Minibinder design against 40S ribosomal protein S12

The binder covered a mostly helical surface of eukaryotic 40S ribosomal protein S12, where a stretch rich in charged side chains lay beside aromatic and aliphatic ones. The starting design had 69 residues and faced this surface with its first and third helices.

Target sequence: MDADTAGGDVPQQVEVGEGGGGGGAMTIKDALKEVLSNALCHDGVARGLREAVKALDKRQALLCLLAKNCNEAGYSRLVEALCNEHNIKLLKIEDKEELGEWVGLCKIDKEGKPRKVVKCSCAVVKEVSGDTEAWAVVQDYIKSKGGAI

Starting binder: DNDEDFEEFLEIIEYLYVLAFRLIKKNKKVDAKKFRKKIEAVKKIKIDPKNYKDAMEALIDILEELLKQ

In silico complex, binder last:
Amino acid sequence: MDADTAGGDVPQQVEVGEGGGGGGAMTIKDALKEVLSNALCHDGVARGLREAVKALDKRQALLCLLAKNCNEAGYSRLVEALCNEHNIKLLKIEDKEELGEWVGLCKIDKEGKPRKVVKCSCAVVKEVSGDTEAWAVVQDYIKSKGGAI
Amino acid sequence: DNDEDFEEFLEIIEYLYVLAFRLIKKNKKVDAKKFRKKIEAVKKIKIDPKNYKDAMEALIDILEELLKQ
């Protein structure tokens, strides 16, 4: 039984941030970056609120990422409600600029540094490679946070 | 930078209207007349670079309520 939750009573939301991490293992951030990178190669990421909301509504989502510092508080409520309605796991990221970089919404200058990072408040993973180690780390992270109840 | 945000959010607003009407039609238990009135009130707000956030918040309130049905 998945922690004996009946749904609706227990949020399917787990925060991703520096506050819980840093303990010498692969960070959840590193795993998320790899999952997103792999998914982008297969057009498997919905980037931005419009695409993310559509993917959630169509139940195409395997994982949803939401920035905690989203300027649009109403969007956070919408994304949370959709994830809860469709039983999609939601991970909250501290910084929308960081999420924007992870999903490739940036330009790399001639010096190899990211520039013109477009903030991304929400992203949805629609596809995952079946052999990615990073996906296993993400799933373990979610299970440890939700299973420790 | 803020001007580019408006163009992005305009597309989101249009989708939110579509989503709201679809949710009303899909869920027979919803008071369609009540929610259509709410949506029409938001549509009367002229959407421009200075007020799009008000329209978005109003639509999101409606959608959140619809999703709880």
């Amino acid at each position: 039984m998945d922690a004996d939750t009946a749904g609706g009573d227990v949020p399917q939301q787990v925060e991703v941030g520096e506050g819980g991490g840093g303990g010498g293992a692969m960070t959840i951030k590193d795993a998320l970056k790899e999952v997103l990178s792999n998914a982008l190669c297969h057009d498997g990421v919905a980037r931005g609120l419009r695409e993310a909301v559509k993917a959630l509504d169509k139940r195409q989502a395997l994982l949803c990422l939401l920035a905690k510092n989203c300027n649009e508080a109403g969007y956070s409520r919408l994304v949370e409600a959709l994830c809860n309605e469709h039983n999609i796991k939601l991970l909250k990221i501290e910084d929308k600029e960081e999420l924007g970089e992870w999903v490739g919404l940036c330009k790399i200058d001639k010096e190899g540094k990211p520039r013109k990072v477009v903030k991304c408040s929400c992203a949805v993973v629609k596809e995952v490679s079946g052999d990615t180690e990073a996906w296993a780390v993400v799933q373990d992270y979610i299970k440890s946070k939700g299973g420790a109840i | 930078d803020n001007d580019e945000d408006f163009e992005e959010f305009l597309e989101i607003i249009e989708y939110l209207y579509v989503l709201a009407f679809r949710l009303i039609k899909k869920n027979k238990k919803v008071d369609a007349k009540k929610f259509r009135k709410k949506i029409e009130a938001v549509k009367k707000i002229k959407i421009d670079p200075k007020n799009y956030k008000d329209a978005m918040e109003a639509l999101i309130d409606i959608l959140e309520e619809l999703l709880k049905q």

All structures and effects on binding described here came from prediction, not from laboratory measurement. Each round replaced residues of the binder in the parent, meaning the best design up to that point.

Round 1 combined Y15->L + E64->Y. In helix 1, Y15 had rested against target V53 and K54, while E64 in helix 3 had formed a salt bridge with target R77. The prediction was about level, and the parent stayed. Leucine kept both contacts and the new tyrosine only grazed R77, suggesting that the salt bridge was dispensable.

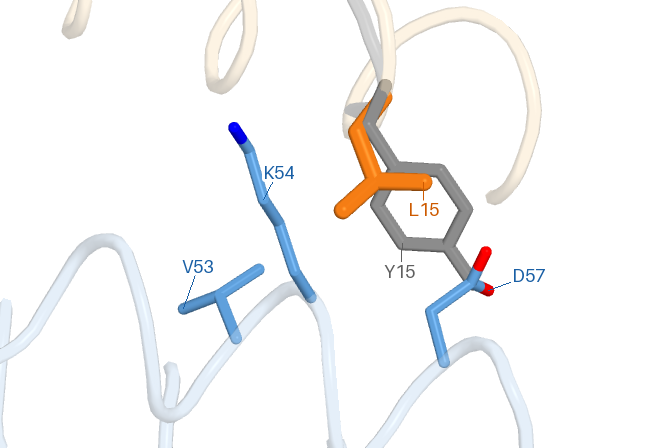
Y15->L beside target V53, K54 and D57, with the old side chain gray, the new one orange and target residues blue. Only one of the repeated predictions is pictured each time, with dashes for its possible hydrogen bonds; some don't hold up in repeat predictions, and the text doesn't count them.

Round 2 made Y15->G + I60->L + D61->N + L63->V. Besides Y15, this involved three helix 3 residues: I60 lay on target G74, Y75 and L78, D61 paired with R77, and L63 brushed L78. The variant underperformed in silico and could not be placed reliably. Glycine removes a side chain and tends to destabilize helices, but no single replacement could be blamed.

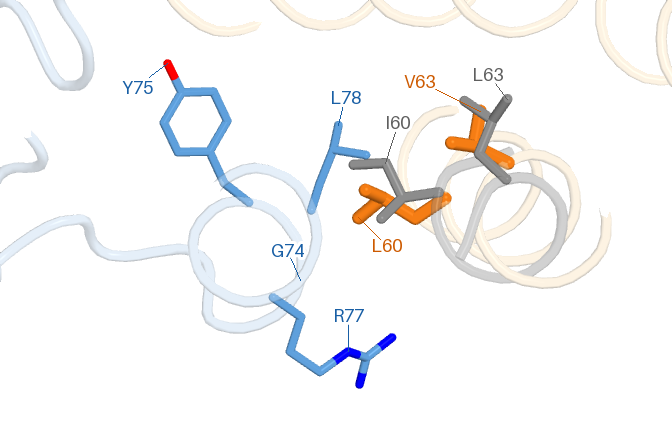
I60->L and L63->V near target G74, Y75, R77 and L78.

Round 3 tried I12->W in helix 1, where isoleucine had touched target L49 and R50. It came out far ahead in the prediction and became the parent. Tryptophan lay across target R50, V53, K54 and Y75 and hydrogen-bonded to Y75. The binder shifted, losing the contacts of its Y15 with target V53 and its I60 with target L78. The broad ring probably more than compensated by covering the nonpolar stems of the arginine and lysine.

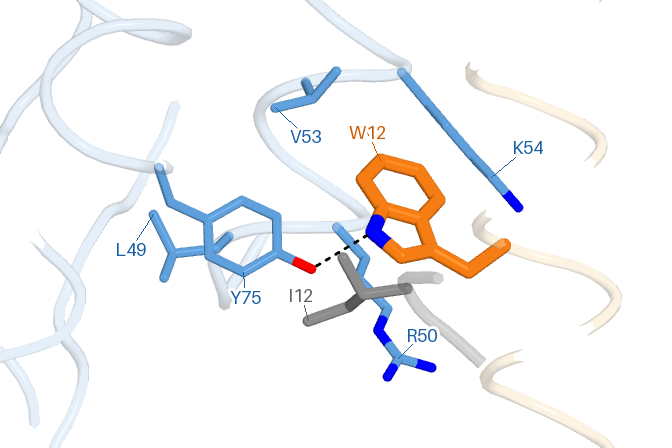
I12->W among target L49, R50, V53, K54 and Y75.

In round 4, F9->V shortened a helix 1 residue that by then only skimmed target R50. The calculation showed no preference, so F9 stayed. Valine skimmed R50 too, and binder I60 regained target L78. The phenyl ring apparently contributed little in this pose.

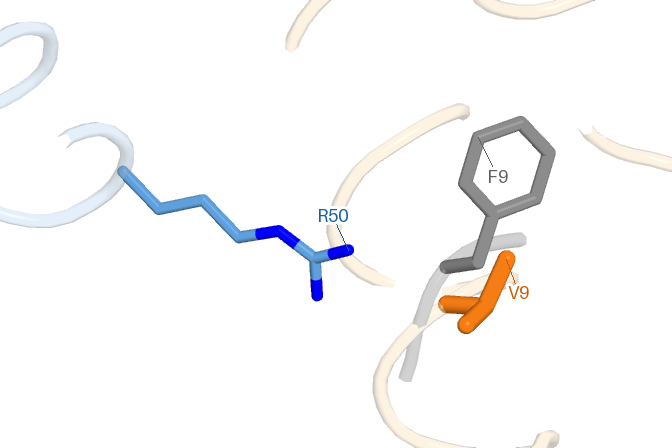
F9->V next to target R50.

Round 5 brought W12->T + K26->R + A55->I + I60->V. W12 had spanned its four target residues, K26 sat near the like charge of target R59, A55 had no steady partner, and I60 met target G74 and Y75. The modelled interaction got weaker. In a shifted pose, threonine reached only target L49 and R50, R26 grazed H86, I55 found no partner, and V60 met G74, R77 and L78. Losing the large ring was a plausible cause, though not an isolated one.

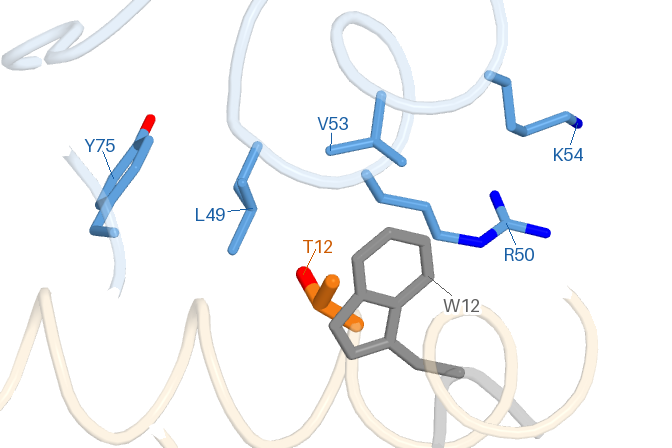
W12->T with target L49, R50, V53, K54 and Y75.

Round 6 introduced L16->Y + L19->F + E64->M + L67->F. L16 and L19 had lightly touched target V53 and D57 respectively, E64 paired with R77, and L67 nestled against A81, L82 and E85. The calculation strongly disfavored the set and gave no dependable binding mode. Three new aromatic rings may have crowded the interface.

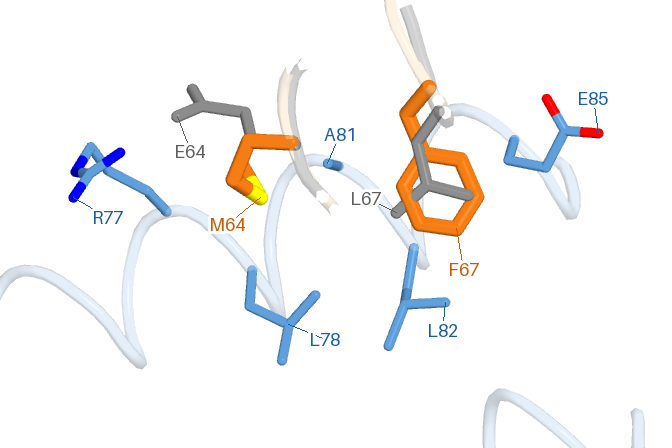
L67->F and E64->M near target R77, L78, A81, L82 and E85.

Round 7 joined W12->T + K26->R + M56->L + I60->V, three replacements from round 5 and one at a helix 3 methionine that leaned on target Y75. This was predicted to impair binding. The pose moved, with T12 again limited to target L49 and R50. R26 gained a salt bridge to target E85 while remaining near R59, and L56 touched E72 and Y75. These gains seemingly could not make up for the lost ring.

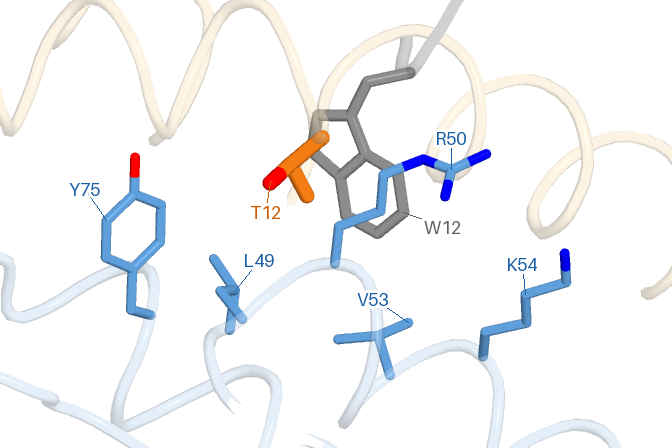
W12->T alongside target L49, R50, V53, K54 and Y75.

Round 8 tested D61->N alone, removing the charge that paired with target R77. Predicted binding hardly moved, and the parent was kept. Asparagine hydrogen-bonded to R77, so a neutral polar partner seemed sufficient.

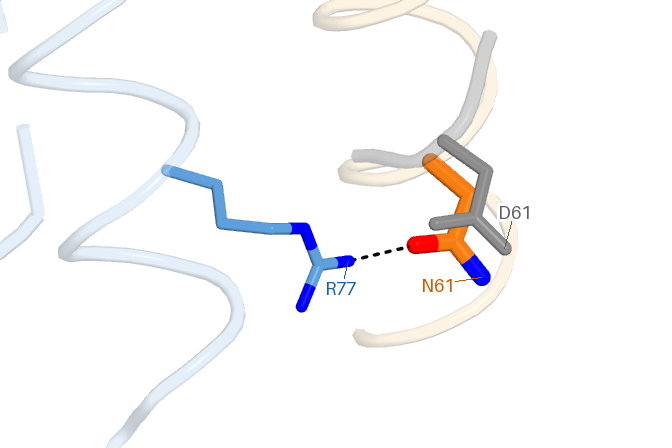
D61->N facing target R77.

Round 9 made W12->Y, exchanging the ring that covered target R50, V53, K54 and Y75 for a smaller one. The variant fell far behind in the prediction. Tyrosine kept three of those neighbors but lost K54 and the hydrogen bond to Y75, which suggested that aromatic character alone was not enough.

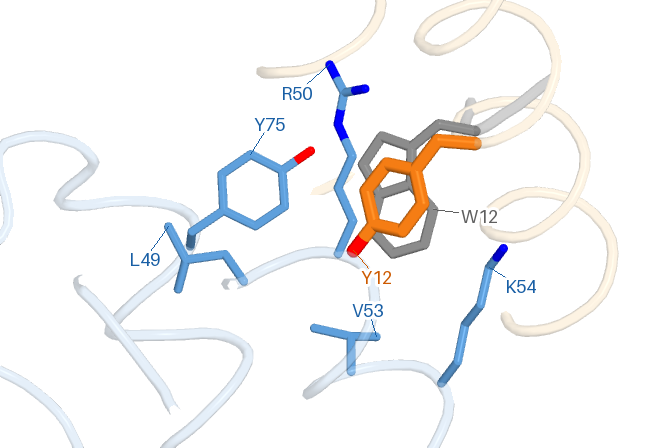
W12->Y amid target L49, R50, V53, K54 and Y75.

Round 10 paired L19->V + E64->I. The leucine had just reached target D57, and the glutamate had lain along R77 in a salt bridge. The pair outperformed the parent in silico and was carried forward. V19 settled against D57, while I64 touched both R77 and L78. Nonpolar contact with the arginine stem and the leucine may have been worth more than an exposed ion pair, although this round could not divide the credit.

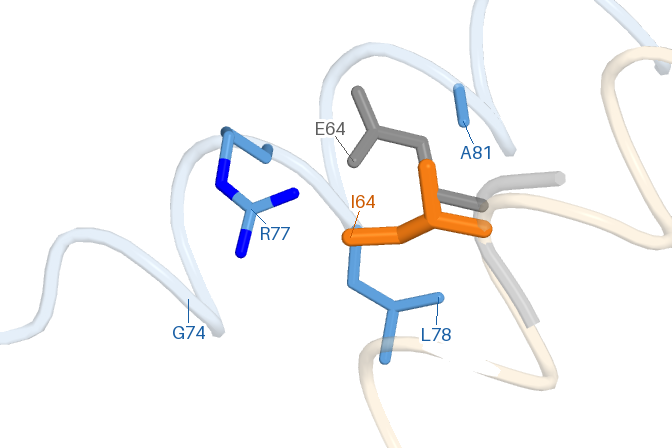
E64->I beside target G74, R77, L78 and A81.

Round 11 made D1->G + N2->P at the binder's N terminus, together with V30->I in a loop and K34->Y in helix 2. None of the old residues had a steady target contact. The calculation favored the variant, which became the parent. The new residues had no steady contacts either, so the interface did not explain the gain.

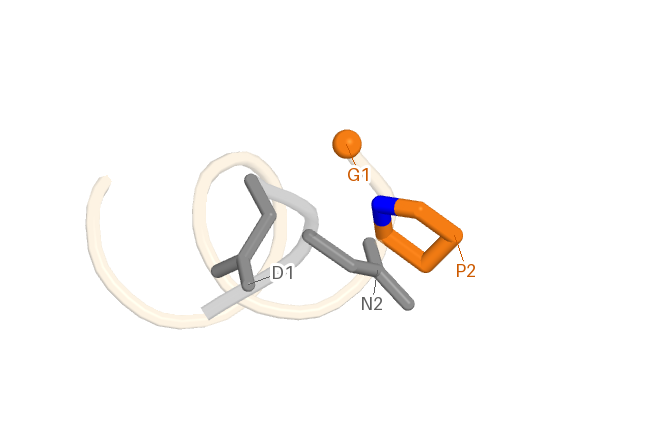
D1->G and N2->P, with no target residue close enough to draw.

Round 12 applied W12->D + I60->T + I64->K + L67->Y. W12 had covered its usual patch, and the other three had lined the target helix from G74 to E85. The modelled interaction became much weaker, with no trustworthy placement. All four replacements added polarity or charge, which probably spoiled the nonpolar face of both binding helices.

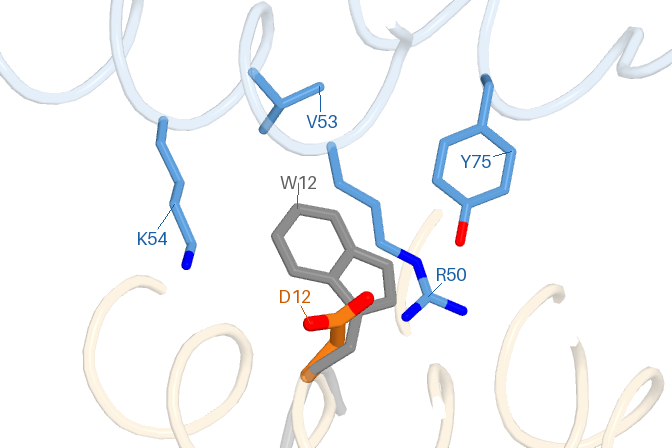
W12->D near target R50, V53, K54 and Y75.

Round 13 was limited to W12->T + I60->V, with W12 still on its patch and I60 on target G74, Y75 and L78. It underperformed by a wide margin in silico. The binder shifted, threonine only brushed target L49 and R50, and valine traded Y75 for R77. Binder I64 lost target L78, and new contacts elsewhere, including a salt bridge from binder K53 to target E72, did not compensate. Since W12->T always came with I60->V, their effects remained entangled.

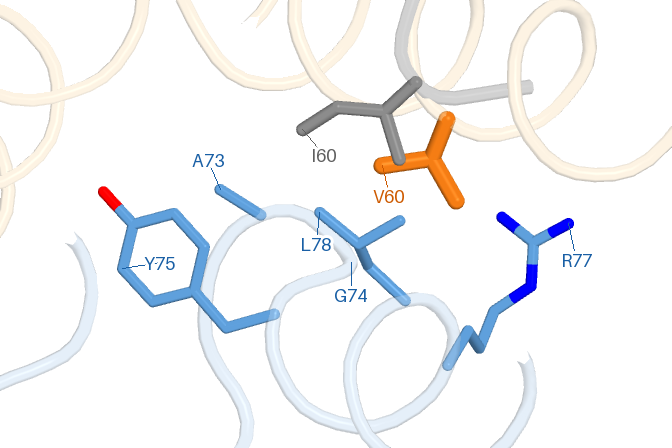
I60->V with target A73, G74, Y75, R77 and L78.

Round 14 put D61->N into the current parent, where the aspartate still paired with target R77. The two designs came out about even in the prediction, and D61 stayed. A hydrogen bond again appeared to stand in for the salt bridge.

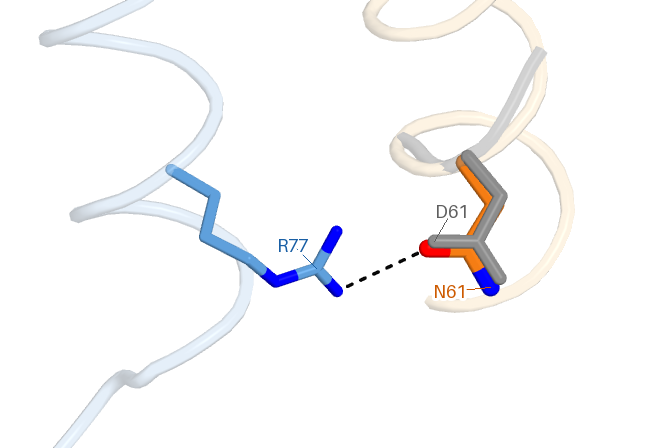
D61->N next to target R77.

Round 15 made I64->E, restoring the original residue where isoleucine touched target R77 and L78. The reversal was predicted to impair binding severely. Glutamate recovered its salt bridge but lost L78. This isolated position 64 and suggested that nonpolar contact reaching L78 mattered more than charge pairing. It also fitted round 1, where tyrosine made no such contact and brought no apparent gain.

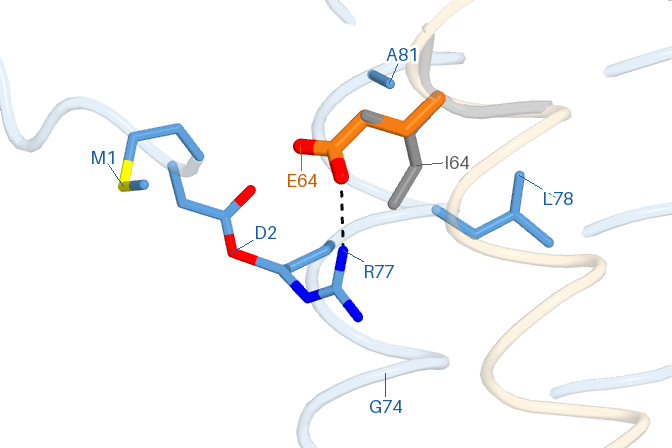
I64->E with target M1, D2, G74, R77, L78 and A81.

Round 16 tried W12->Y on the current parent, whose tryptophan still hydrogen-bonded to target Y75. The calculation disfavored it. This time tyrosine reached all of target R50, V53, K54 and Y75, but the hydrogen bond was again absent. That bond, the larger surface of tryptophan, or both probably made the difference.

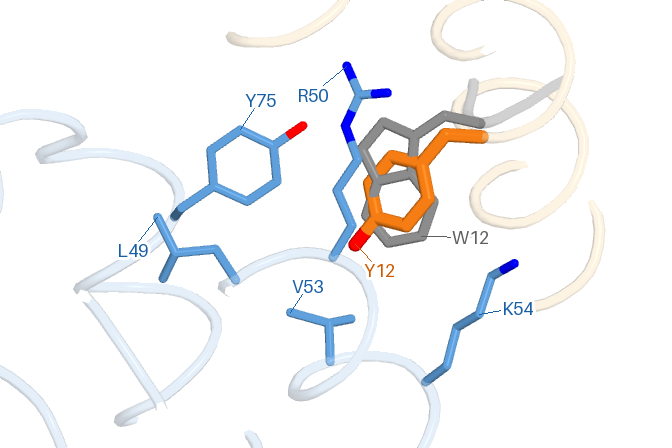
W12->Y beside target L49, R50, V53, K54 and Y75.

Round 17 tested M56->L alone, at the residue leaning on target Y75. The modelled interaction was essentially unchanged, and methionine stayed. Leucine held the same contact, so either nonpolar chain seemed adequate.

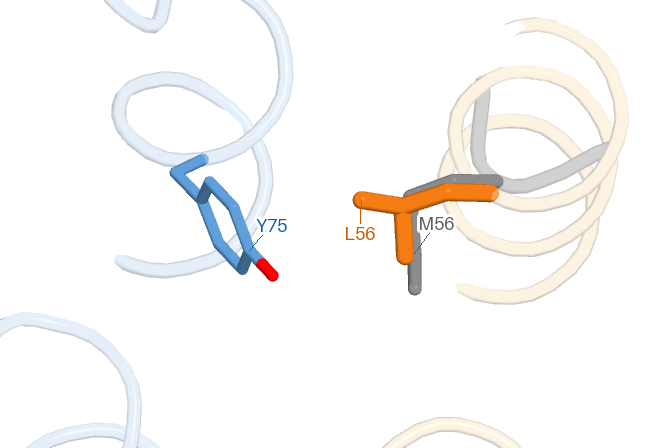
M56->L against target Y75.

Round 18 combined E8->R + Y15->F + M56->Q + L63->K. E8 had grazed target R50, Y15 touched K54 and hydrogen-bonded to D57, M56 met Y75, and L63 met L78. The variant came out far behind in the prediction and lacked a reliable pose. Added positive charge on an arginine-rich surface, the missing hydroxyl and two lost nonpolar side chains could each have contributed.

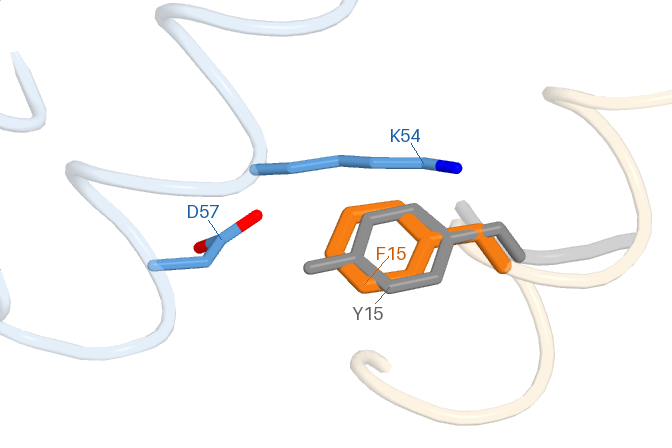
Y15->F near target K54 and D57.

The best design overall was the parent from round 11, carrying D1->G + N2->P + I12->W + L19->V + V30->I + K34->Y + E64->I. It had a confidently modelled interface and was predicted to bind far better than the start.

Final binder: GPDEDFEEFLEWIEYLYVVAFRLIKKNKKIDAKYFRKKIEAVKKIKIDPKNYKDAMEALIDILIELLKQ

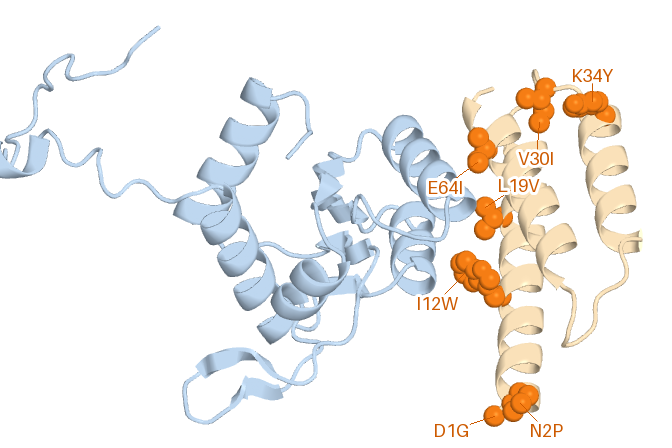
The final complex, with the target pale blue, the binder pale orange and side chains differing from the start as orange spheres.

The predictions favored two features most clearly. One was tryptophan at binder position 12, covering target R50, V53 and K54 and hydrogen-bonding to Y75. The other was nonpolar isoleucine at 64, against target R77 and L78. Binder I60, L63 and L67 extended that nonpolar strip, and Y15, V19 and R22 gathered around target D57, though none of these was tested alone. Position 56 accepted methionine or leucine, and 61 accepted aspartate or asparagine. The calculations argued against smaller residues at 12, even tyrosine, against glutamate at 64 despite its salt bridge, and against loading the contact face with several polar or bulky replacements at once.